# Designing a minibinder against molybdenum cofactor biosynthesis protein E

The target is bacterial molybdenum cofactor biosynthesis protein E, a subunit of molybdopterin synthase.

Target sequence: MYIEITGRPISLEDVLEKLDMRGLGGLVTFAGVARPTDAQGRPLSHLEYEAYTEMAYAEIEKLCREIEHRWGVTQIAVLHRVGRVEIGQPSVIIAVASTHRAEAFAACRYAIDTLKERVPIWKKEVPLLSKAPTLGV

Starting 86-residue binder: MLIAKKFKGRDKKTGKELEGSLAYNPESSDEDSQAFLQVKDAKTGEIVASLKAKSEEQQEKLKKLFEEAKESGDLSKLIEYVEKNQ

Backbone model:
């Protein structure tokens, strides 16, 4: 398993480098990407993520061990970004590699759903129009 | 701003040494999920109990129980609450 909570940009290439694909035939990835609007359609400037890193790491490790126990899958990478995340950039990437696709899909789905449910990482949606638009003179 | 608290205590029923942690962020845009509670075995670091608050009521209960456990040094009631509210 590989777990990283980082202020730096994350990419699928970086995540896949953490996996050993030898003998495995299924790879499933999930990327949570910063959307440009809130739930009411109002434009966002960016997202800000905060984590209680010690607690977050422990919860993600427990989650990965549950996946190993339930599906026998050990090739799991979970990367979560903290700090400022620009619209269109990934805030979280999960990759799961397994012998066959069924385990990879099940484990990846479980990983992201459980991460949202149990891991102390908070999102703040920063409005684009914190100042009213003005007419130039 | 992230608010985080932790303390070392024990389960007075078993004598097990524990570390309790409570964290919340009042500026979060996530729904009603505000507070996270985690109790770890102080020697191994293994999670014994954990709970994400699912309502403001549960968050206030967790905060109250956490402060009571911190003052007494006994985490047994906090663990019991977490187990009943999974």
């Amino acid at each position: 398993m590989y777990i990283e909570i980082t202020g730096r940009p994350i990419s699928l290439e970086d995540v896949l480098e953490k996996l050993d694909m030898r003998g495995l035939g299924g790879l499933v990835t999930f990327a949570g990407v910063a959307r440009p609007t809130d739930a009411q359609g109002r434009p966002l400037s960016h997202l800000e993520y905060e984590a209680y890193t010690e607690m977050a790491y422990a919860e993600i490790e427990k989650l990965c061990r549950e996946i190993e126990h339930r599906w026998g899958v050990t090739q799991i990478a979970v990367l979560h970004r903290v700090g400022r995340v620009e619209i269109g950039q990934p805030s979280v990437i999960i990759a799961v590699a397994s012998t066959h696709r069924a385990e990879a899909f099940a484990a990846c789905r479980y990983a992201i759903d459980t991460l949202k449910e149990r891991v102390p990482i908070w999102k703040k949606e920063v409005p684009l129009l914190s100042k009213a638009p003005t007419l130039g003179v | 701003m992230l608010i985080a608290k932790k303390f070392k205590g024990r389960d007075k029923k078993t004598g097990k040494e524990l570390e309790g942690s409570l964290a919340y962020n009042p500026e979060s845009s996530d729904e009603d999920s505000q507070a996270f509670l985690q109790v770890k075995d102080a020697k191994t670091g293994e999670i014994v109990a954990s709970l994400k608050a699912k309502s403001e009521e549960q968050q206030e209960k967790l905060k109250k129980l956490f402060e009571e456990a911190k003052e007494s040094g006994d985490l047994s009631k906090l663990i019991e609450y977490v187990e009943k509210n999974q």

The site spans two stretches of the target. One runs from strand residue E50 through A51 and Y52 into a helix bearing E54, M55, A58, E59 and K62. The other runs from helical E117 and R118 through the V119–I121 loop to strand residue W122.

All structures and outcomes here are computed, and none has been measured. Each round applies swaps to the parent sequence, the best binder so far, and is compared with it.

## Round 1: D30E+Q34I+E56P

Binder loop residue D30 grazes target I121, W122 and K123, while Q34 hydrogen-bonds through its backbone to target W122. Helical E56 makes no lasting contact.

The swaps are predicted to be tolerated, with no gain, so the parent sequence stays. E30 and P56 do not engage the target. I34 keeps the bond, as suits a backbone interaction.

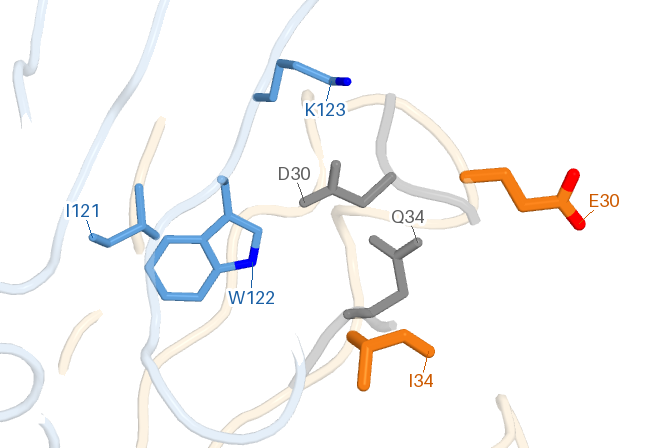
Q34I and D30E near target I121, W122 and K123, with old side chains gray, new ones orange and target residues blue. Only one of the repeated predictions is pictured each time, with dashes for its possible hydrogen bonds; the discussion ignores those that don't recur across predictions.

## Round 2: S21I+F36N

On the binder's second strand, S21 brushes target Y52 and M55. On the third, F36 lies against target R118, V119, P120 and W122.

Predicted binding is about unchanged, and neither swap is kept. I21 packs against Y52 and M55, while N36 contacts M55 and P120 and hydrogen-bonds to the R118 backbone. These gains may offset the lost ring.

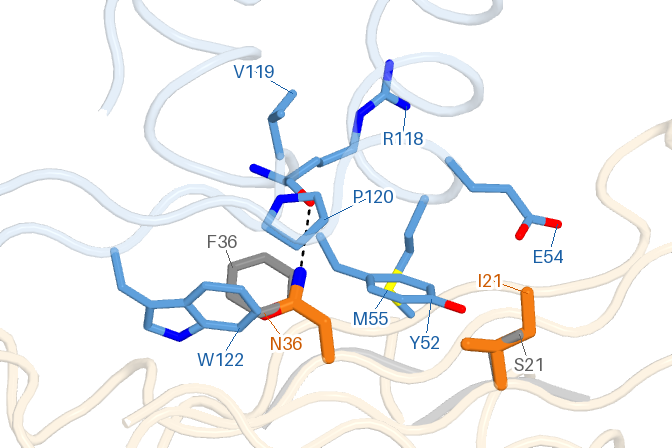
F36N and S21I with target Y52, M55, R118, P120 and W122.

## Round 3: L22D+F36E+K52Y

Binder L22 only skims target M55, and F36 covers the R118–W122 stretch. On the fourth strand, binder K52 rests on target E117 and hydrogen-bonds to the K116 backbone.

The combination is predicted to be severely damaging and is dropped. No reliable pose emerges. Acids replacing two hydrophobic strand residues could upset the fold or the interface, so the tyrosine cannot be judged separately.

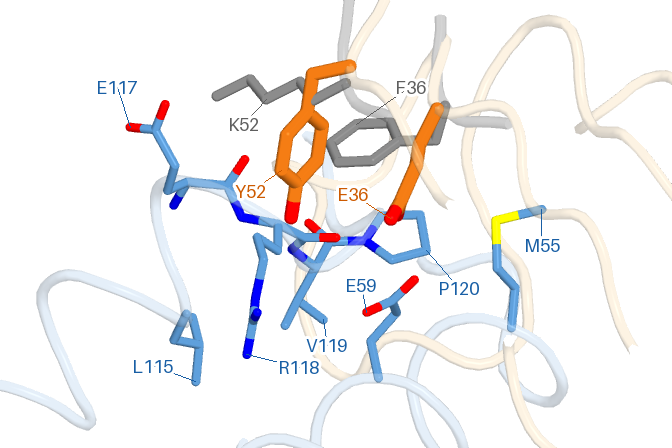
F36E and K52Y laid onto the parent's pose, near target M55 and E117–P120.

## Round 4: L18V+S21T+Q34N

Binder strand residue L18 has no steady target partner, S21 lightly touches target Y52 and M55, and Q34 makes its backbone bond to target W122.

The modelled interface improves, and this variant becomes the parent sequence. T21 packs against Y52, N34 retains the bond and V18 makes no contact. Threonine and valine favor strands and may steady the sheet, but no swap is isolated.

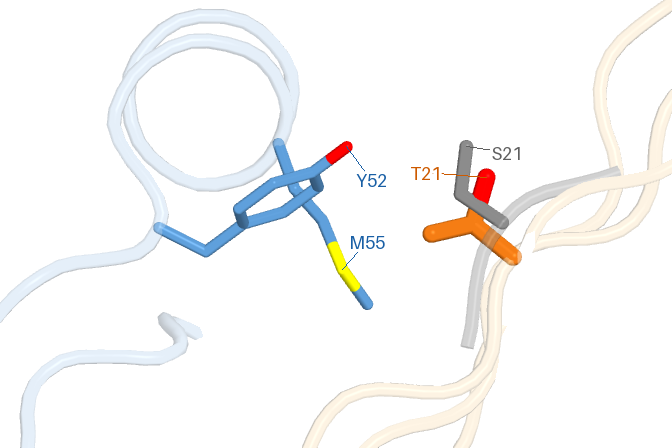
S21T beside target Y52 and M55.

## Round 5: E27S+Q38L

Binder loop residue E27 now just grazes target K124. Strand residue Q38 lies on target M55 and hydrogen-bonds to E59.

The variant is predicted to bind worse and is set aside. S27 remains marginal. L38 still meets M55 but cannot donate a hydrogen bond to E59, a likely cost.

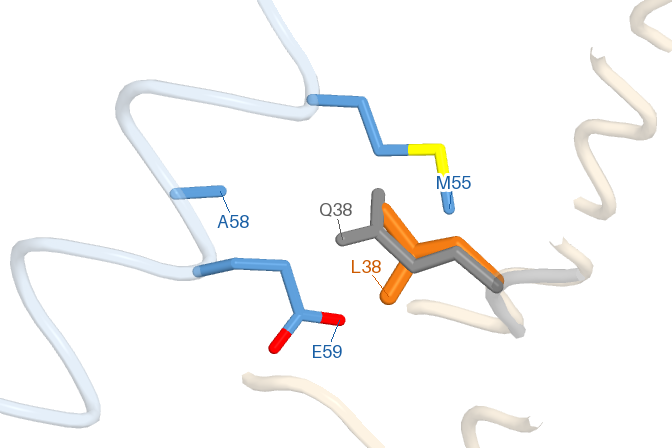
Q38L facing target M55, A58 and E59.

## Round 6: A4P+N25E+K52L

Binder A4, on the first strand, sits against target Y52. Loop residue N25 hydrogen-bonds to target E50 and touches W122, while binder K52 meets target K116 and E117.

The modelled interaction gets much weaker, and the parent sequence stands. P4 still touches Y52, but proline lacks the backbone NH used in strand pairing. E25 puts an acid beside E50, and L52 trades the K116 bond for contact with R118. Any of these could contribute.

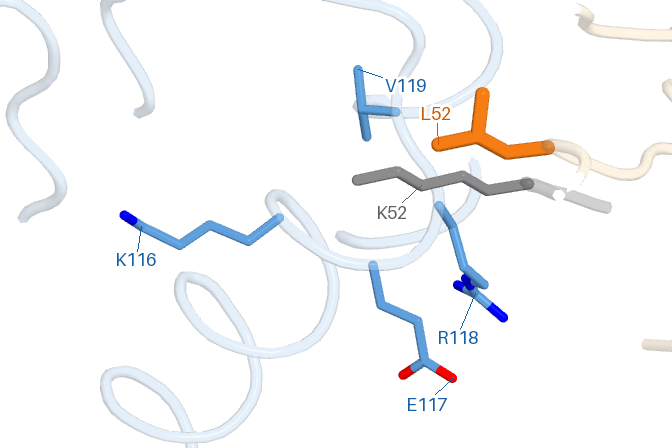
K52L alongside target K116–V119.

## Round 7: E31Q+F36T+I47E

Binder loop residue E31 brushes target A39, and F36 spans target M55, R118, V119, P120 and W122. Loop residue I47 rests on target A58, E59 and K62.

Predicted binding is weaker, so the swaps are discarded. Q31 makes no contact, and T36 reaches only M55 and P120. E47 forms a salt bridge with K62 but sits near acidic E59, which loses its bond to binder Q38. Reduced packing and repulsion may outweigh the new bridge.

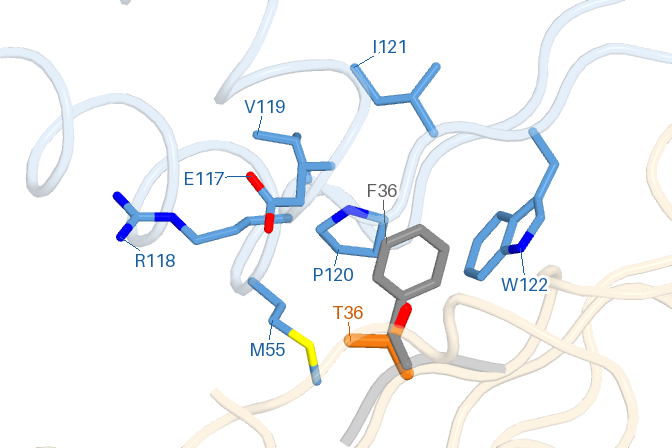
F36T with target M55 and E117–W122.

## Round 8: K6E+Y24L+S28Y

Binder strand residue K6 forms a salt bridge with target E54. Y24 grazes target W122, and loop residue S28 packs against it.

The modelled interface deteriorates, and nothing carries forward. Y28 spreads over target E48, E50 and W122–K124, but E6 and L24 make no contact, and binder S29 loses its backbone bond to K123. The broader tyrosine contact apparently does not cover these losses.

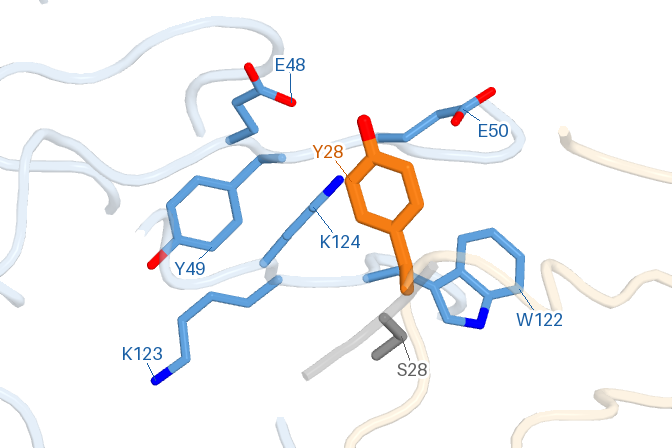
S28Y among target E48–E50 and W122–K124.

## Round 9: E27T+F36D

Binder E27 is in slight contact with target K124, while F36 bridges target M55 and the R118–W122 stretch.

The variant is predicted to bind far worse and is rejected. As in round 3, an acid at binder position 36 coincides with no dependable pose. This suggests that the largely nonpolar patch accommodates negative charge poorly, though neither round isolates the swap.

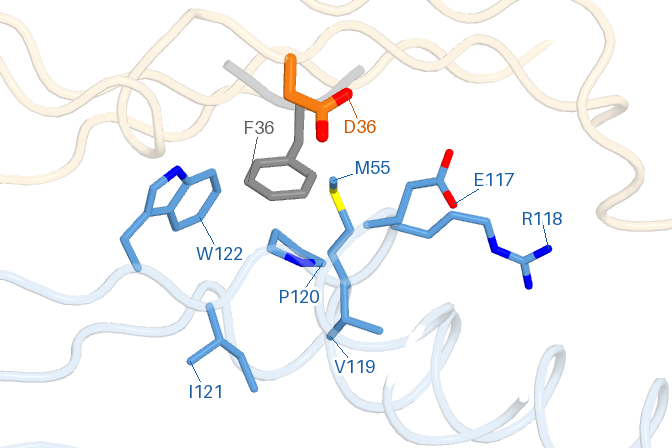
F36D near target M55 and E117–W122.

## Round 10: K6H+S29H+Q38M

Binder K6 pairs with target E54, and Q38 meets target M55 and E59. Loop residue S29 runs along target K123–E125, hydrogen-bonding to the backbone.

These swaps are predicted to be damaging and are not kept. H6 and H29 lose steady contact. M38 packs on M55, A58 and E59 without the hydrogen bond. Lost polar pairings are the likely cause, echoing rounds 5 and 8.

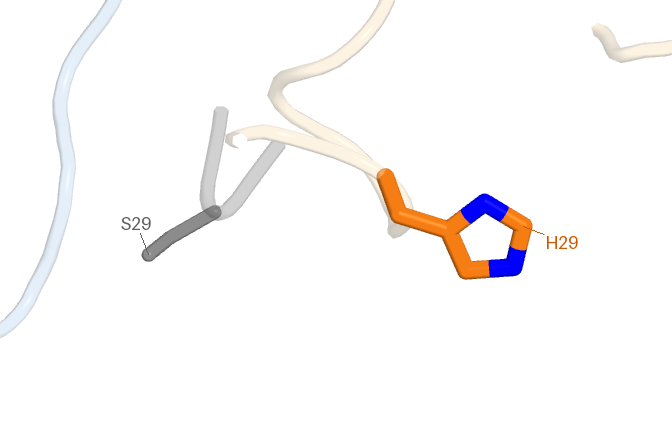
S29H, with the old binder laid onto the new pose and no target residue close enough to draw.

## Round 11: N34R+K54L

Binder N34 holds the backbone bond to target W122, and binder loop residue K54 skims target E117.

The modelled interaction gets weaker, leaving the parent sequence in place. R34 only grazes W122, and L54 makes no contact. Glutamine, isoleucine and asparagine all supported the bond, so arginine may shift the loop, although the lost lysine could also matter.

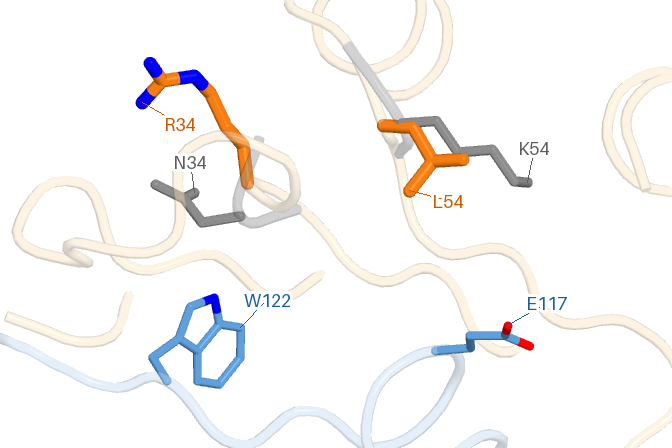
N34R and K54L near target E117 and W122.

## Round 12: L2I+T21P

Binder loop residue L2 nestles against target E50, Y52 and W122. T21 touches target Y52.

Predicted binding is much weaker, and the pair is dropped. I2 adds contact with A51 and a backbone bond to E50, and P21 reaches Y52 and M55. Elsewhere, binder A23 leaves W122, and F36 leaves R118 and V119. The local contacts do not explain the decline, but proline may distort the strand.

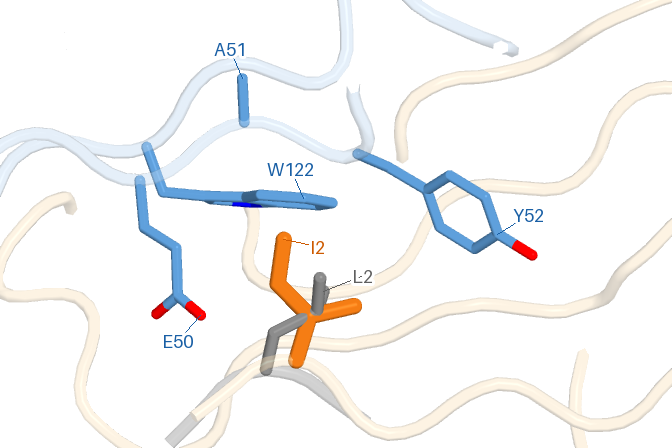
L2I with target E50, A51, Y52 and W122.

## Round 13: E31G+I47Y

Binder E31 lightly touches target A39, and I47 covers A58, E59 and K62 on the target helix.

The variant is predicted to bind worse and is not adopted. G31 makes no contact. Y47 packs against K62 and hydrogen-bonds to it but leaves A58 and E59. As in round 7, a polar link to K62 seems a poor exchange for isoleucine's fit.

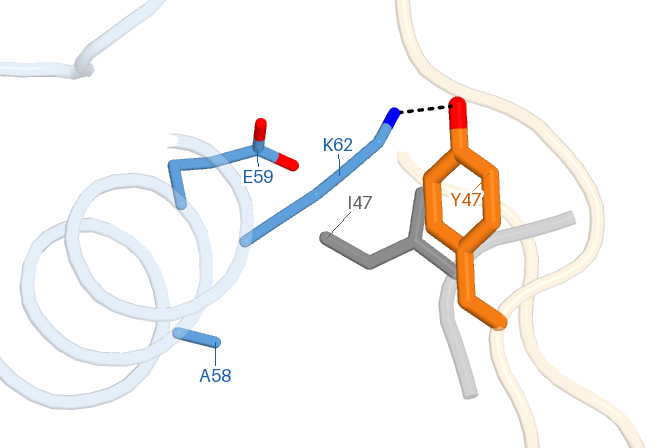
I47Y against target A58, E59 and K62.

## Round 14: A35L+K52W

Binder strand residue A35 has no steady target contact. Binder K52 lies on target E117 and bonds to the K116 backbone.

The modelled interface improves greatly, making this the new parent sequence. W52 hydrogen-bonds to the E117 backbone and packs across R118, V119, P120 and W122, taking over R118 and V119 from binder F36. An indole offers both a broad surface and an NH donor, a combination leucine lacked in round 6. Tryptophan is the likelier contributor, though L35, still without target contact, may help the fold.

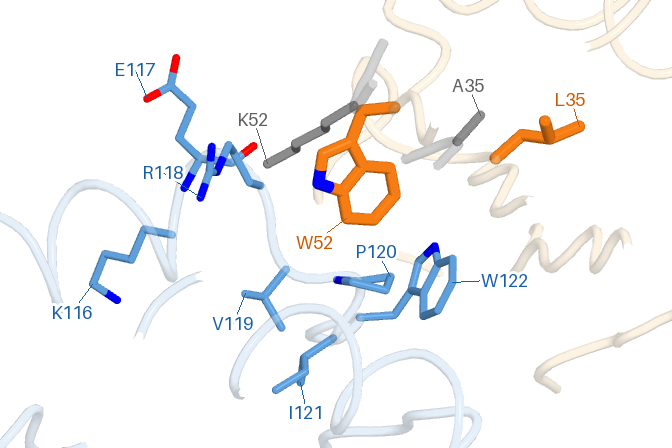
K52W and A35L beside target K116–W122.

## Round 15: L37I+E56K

Neither binder L37, in the third strand, nor helical E56 has a lasting target contact.

The pair is predicted to be advantageous and joins the parent sequence. Neither new residue engages the target, so contacts do not explain the gain. Strand stability or overall charge might.

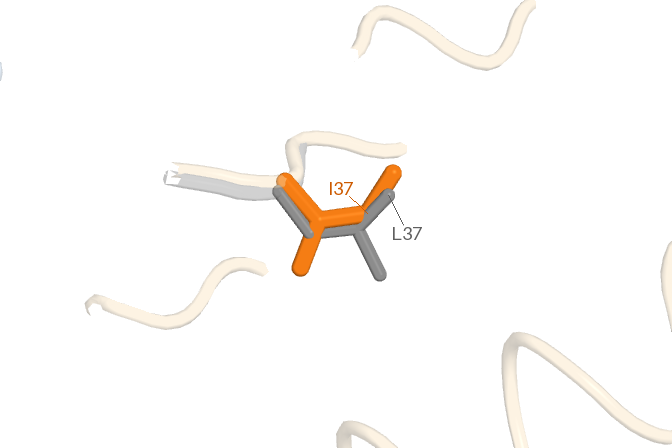
L37I, with no target residue close enough to draw.

## Round 16: L2H+E19R+F36L

Binder L2 packs against target E50, A51, Y52 and W122. Strand residue E19 lies near the like-charged target E54, and F36 touches target M55, E59, P120 and W122.

The modelled interaction gets weaker, and the parent sequence is retained. H2 hydrogen-bonds to E50 but loses A51, R19 finds no partner, and L36 keeps only P120. Thinner packing plausibly outweighs the added bonds and the removed repulsion.

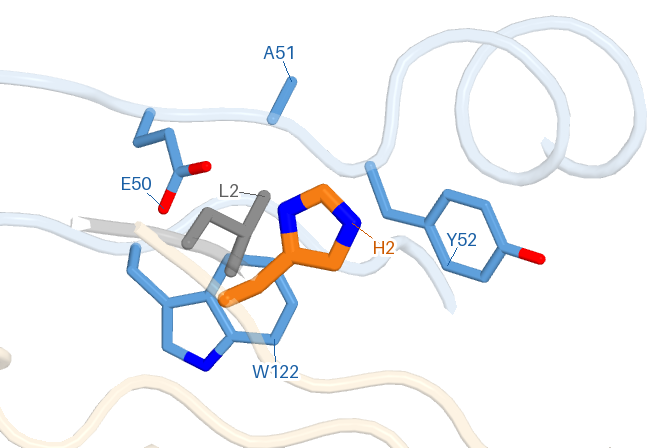
L2H with target E50, A51, Y52 and W122.

## What this target wants from a binder

The best design comes from round 15 and carries L18V+S21T+Q34N+A35L+L37I+K52W+E56K. It has a confidently modelled interface and is predicted to bind far better than the start.

Final sequence: MLIAKKFKGRDKKTGKEVEGTLAYNPESSDEDSNLFIQVKDAKTGEIVASLWAKSKEQQEKLKKLFEEAKESGDLSKLIEYVEKNQ

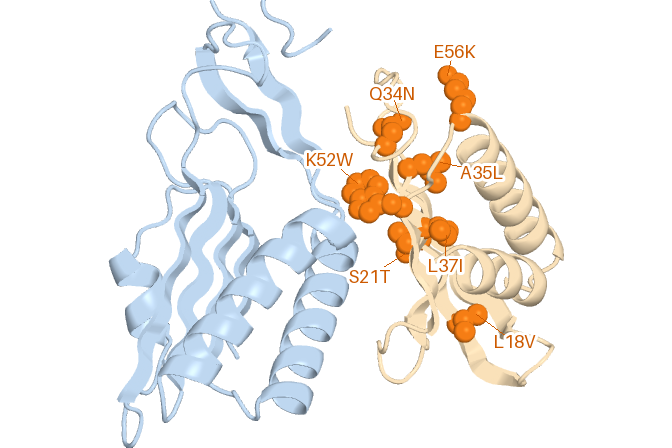
The final complex, with the target pale blue, the binder pale orange and side chains changed from the start as orange spheres.

The predictions favor broad aromatic coverage of the target's R118–W122 stretch, led by binder W52, with F36 linking P120 and W122 to M55. Binder L2, A4, T21 and A23 supply small or aliphatic side chains around target Y52, M55 and W122, and I47 fits the helix at A58, E59 and K62.

They also favor keeping specific polar partners: binder K6 for target E54, the hydrogen-bond donors Q38 and S50 for target E59, and a residue at binder position 34, such as asparagine, that preserves the backbone bond to target W122.

Because the swaps came in groups, the warnings are inferences. The predictions disfavor acids at binder position 36, prolines in the binder's strands, acids facing target E50 or E59, and new hydrogen bonds gained at the expense of existing packing.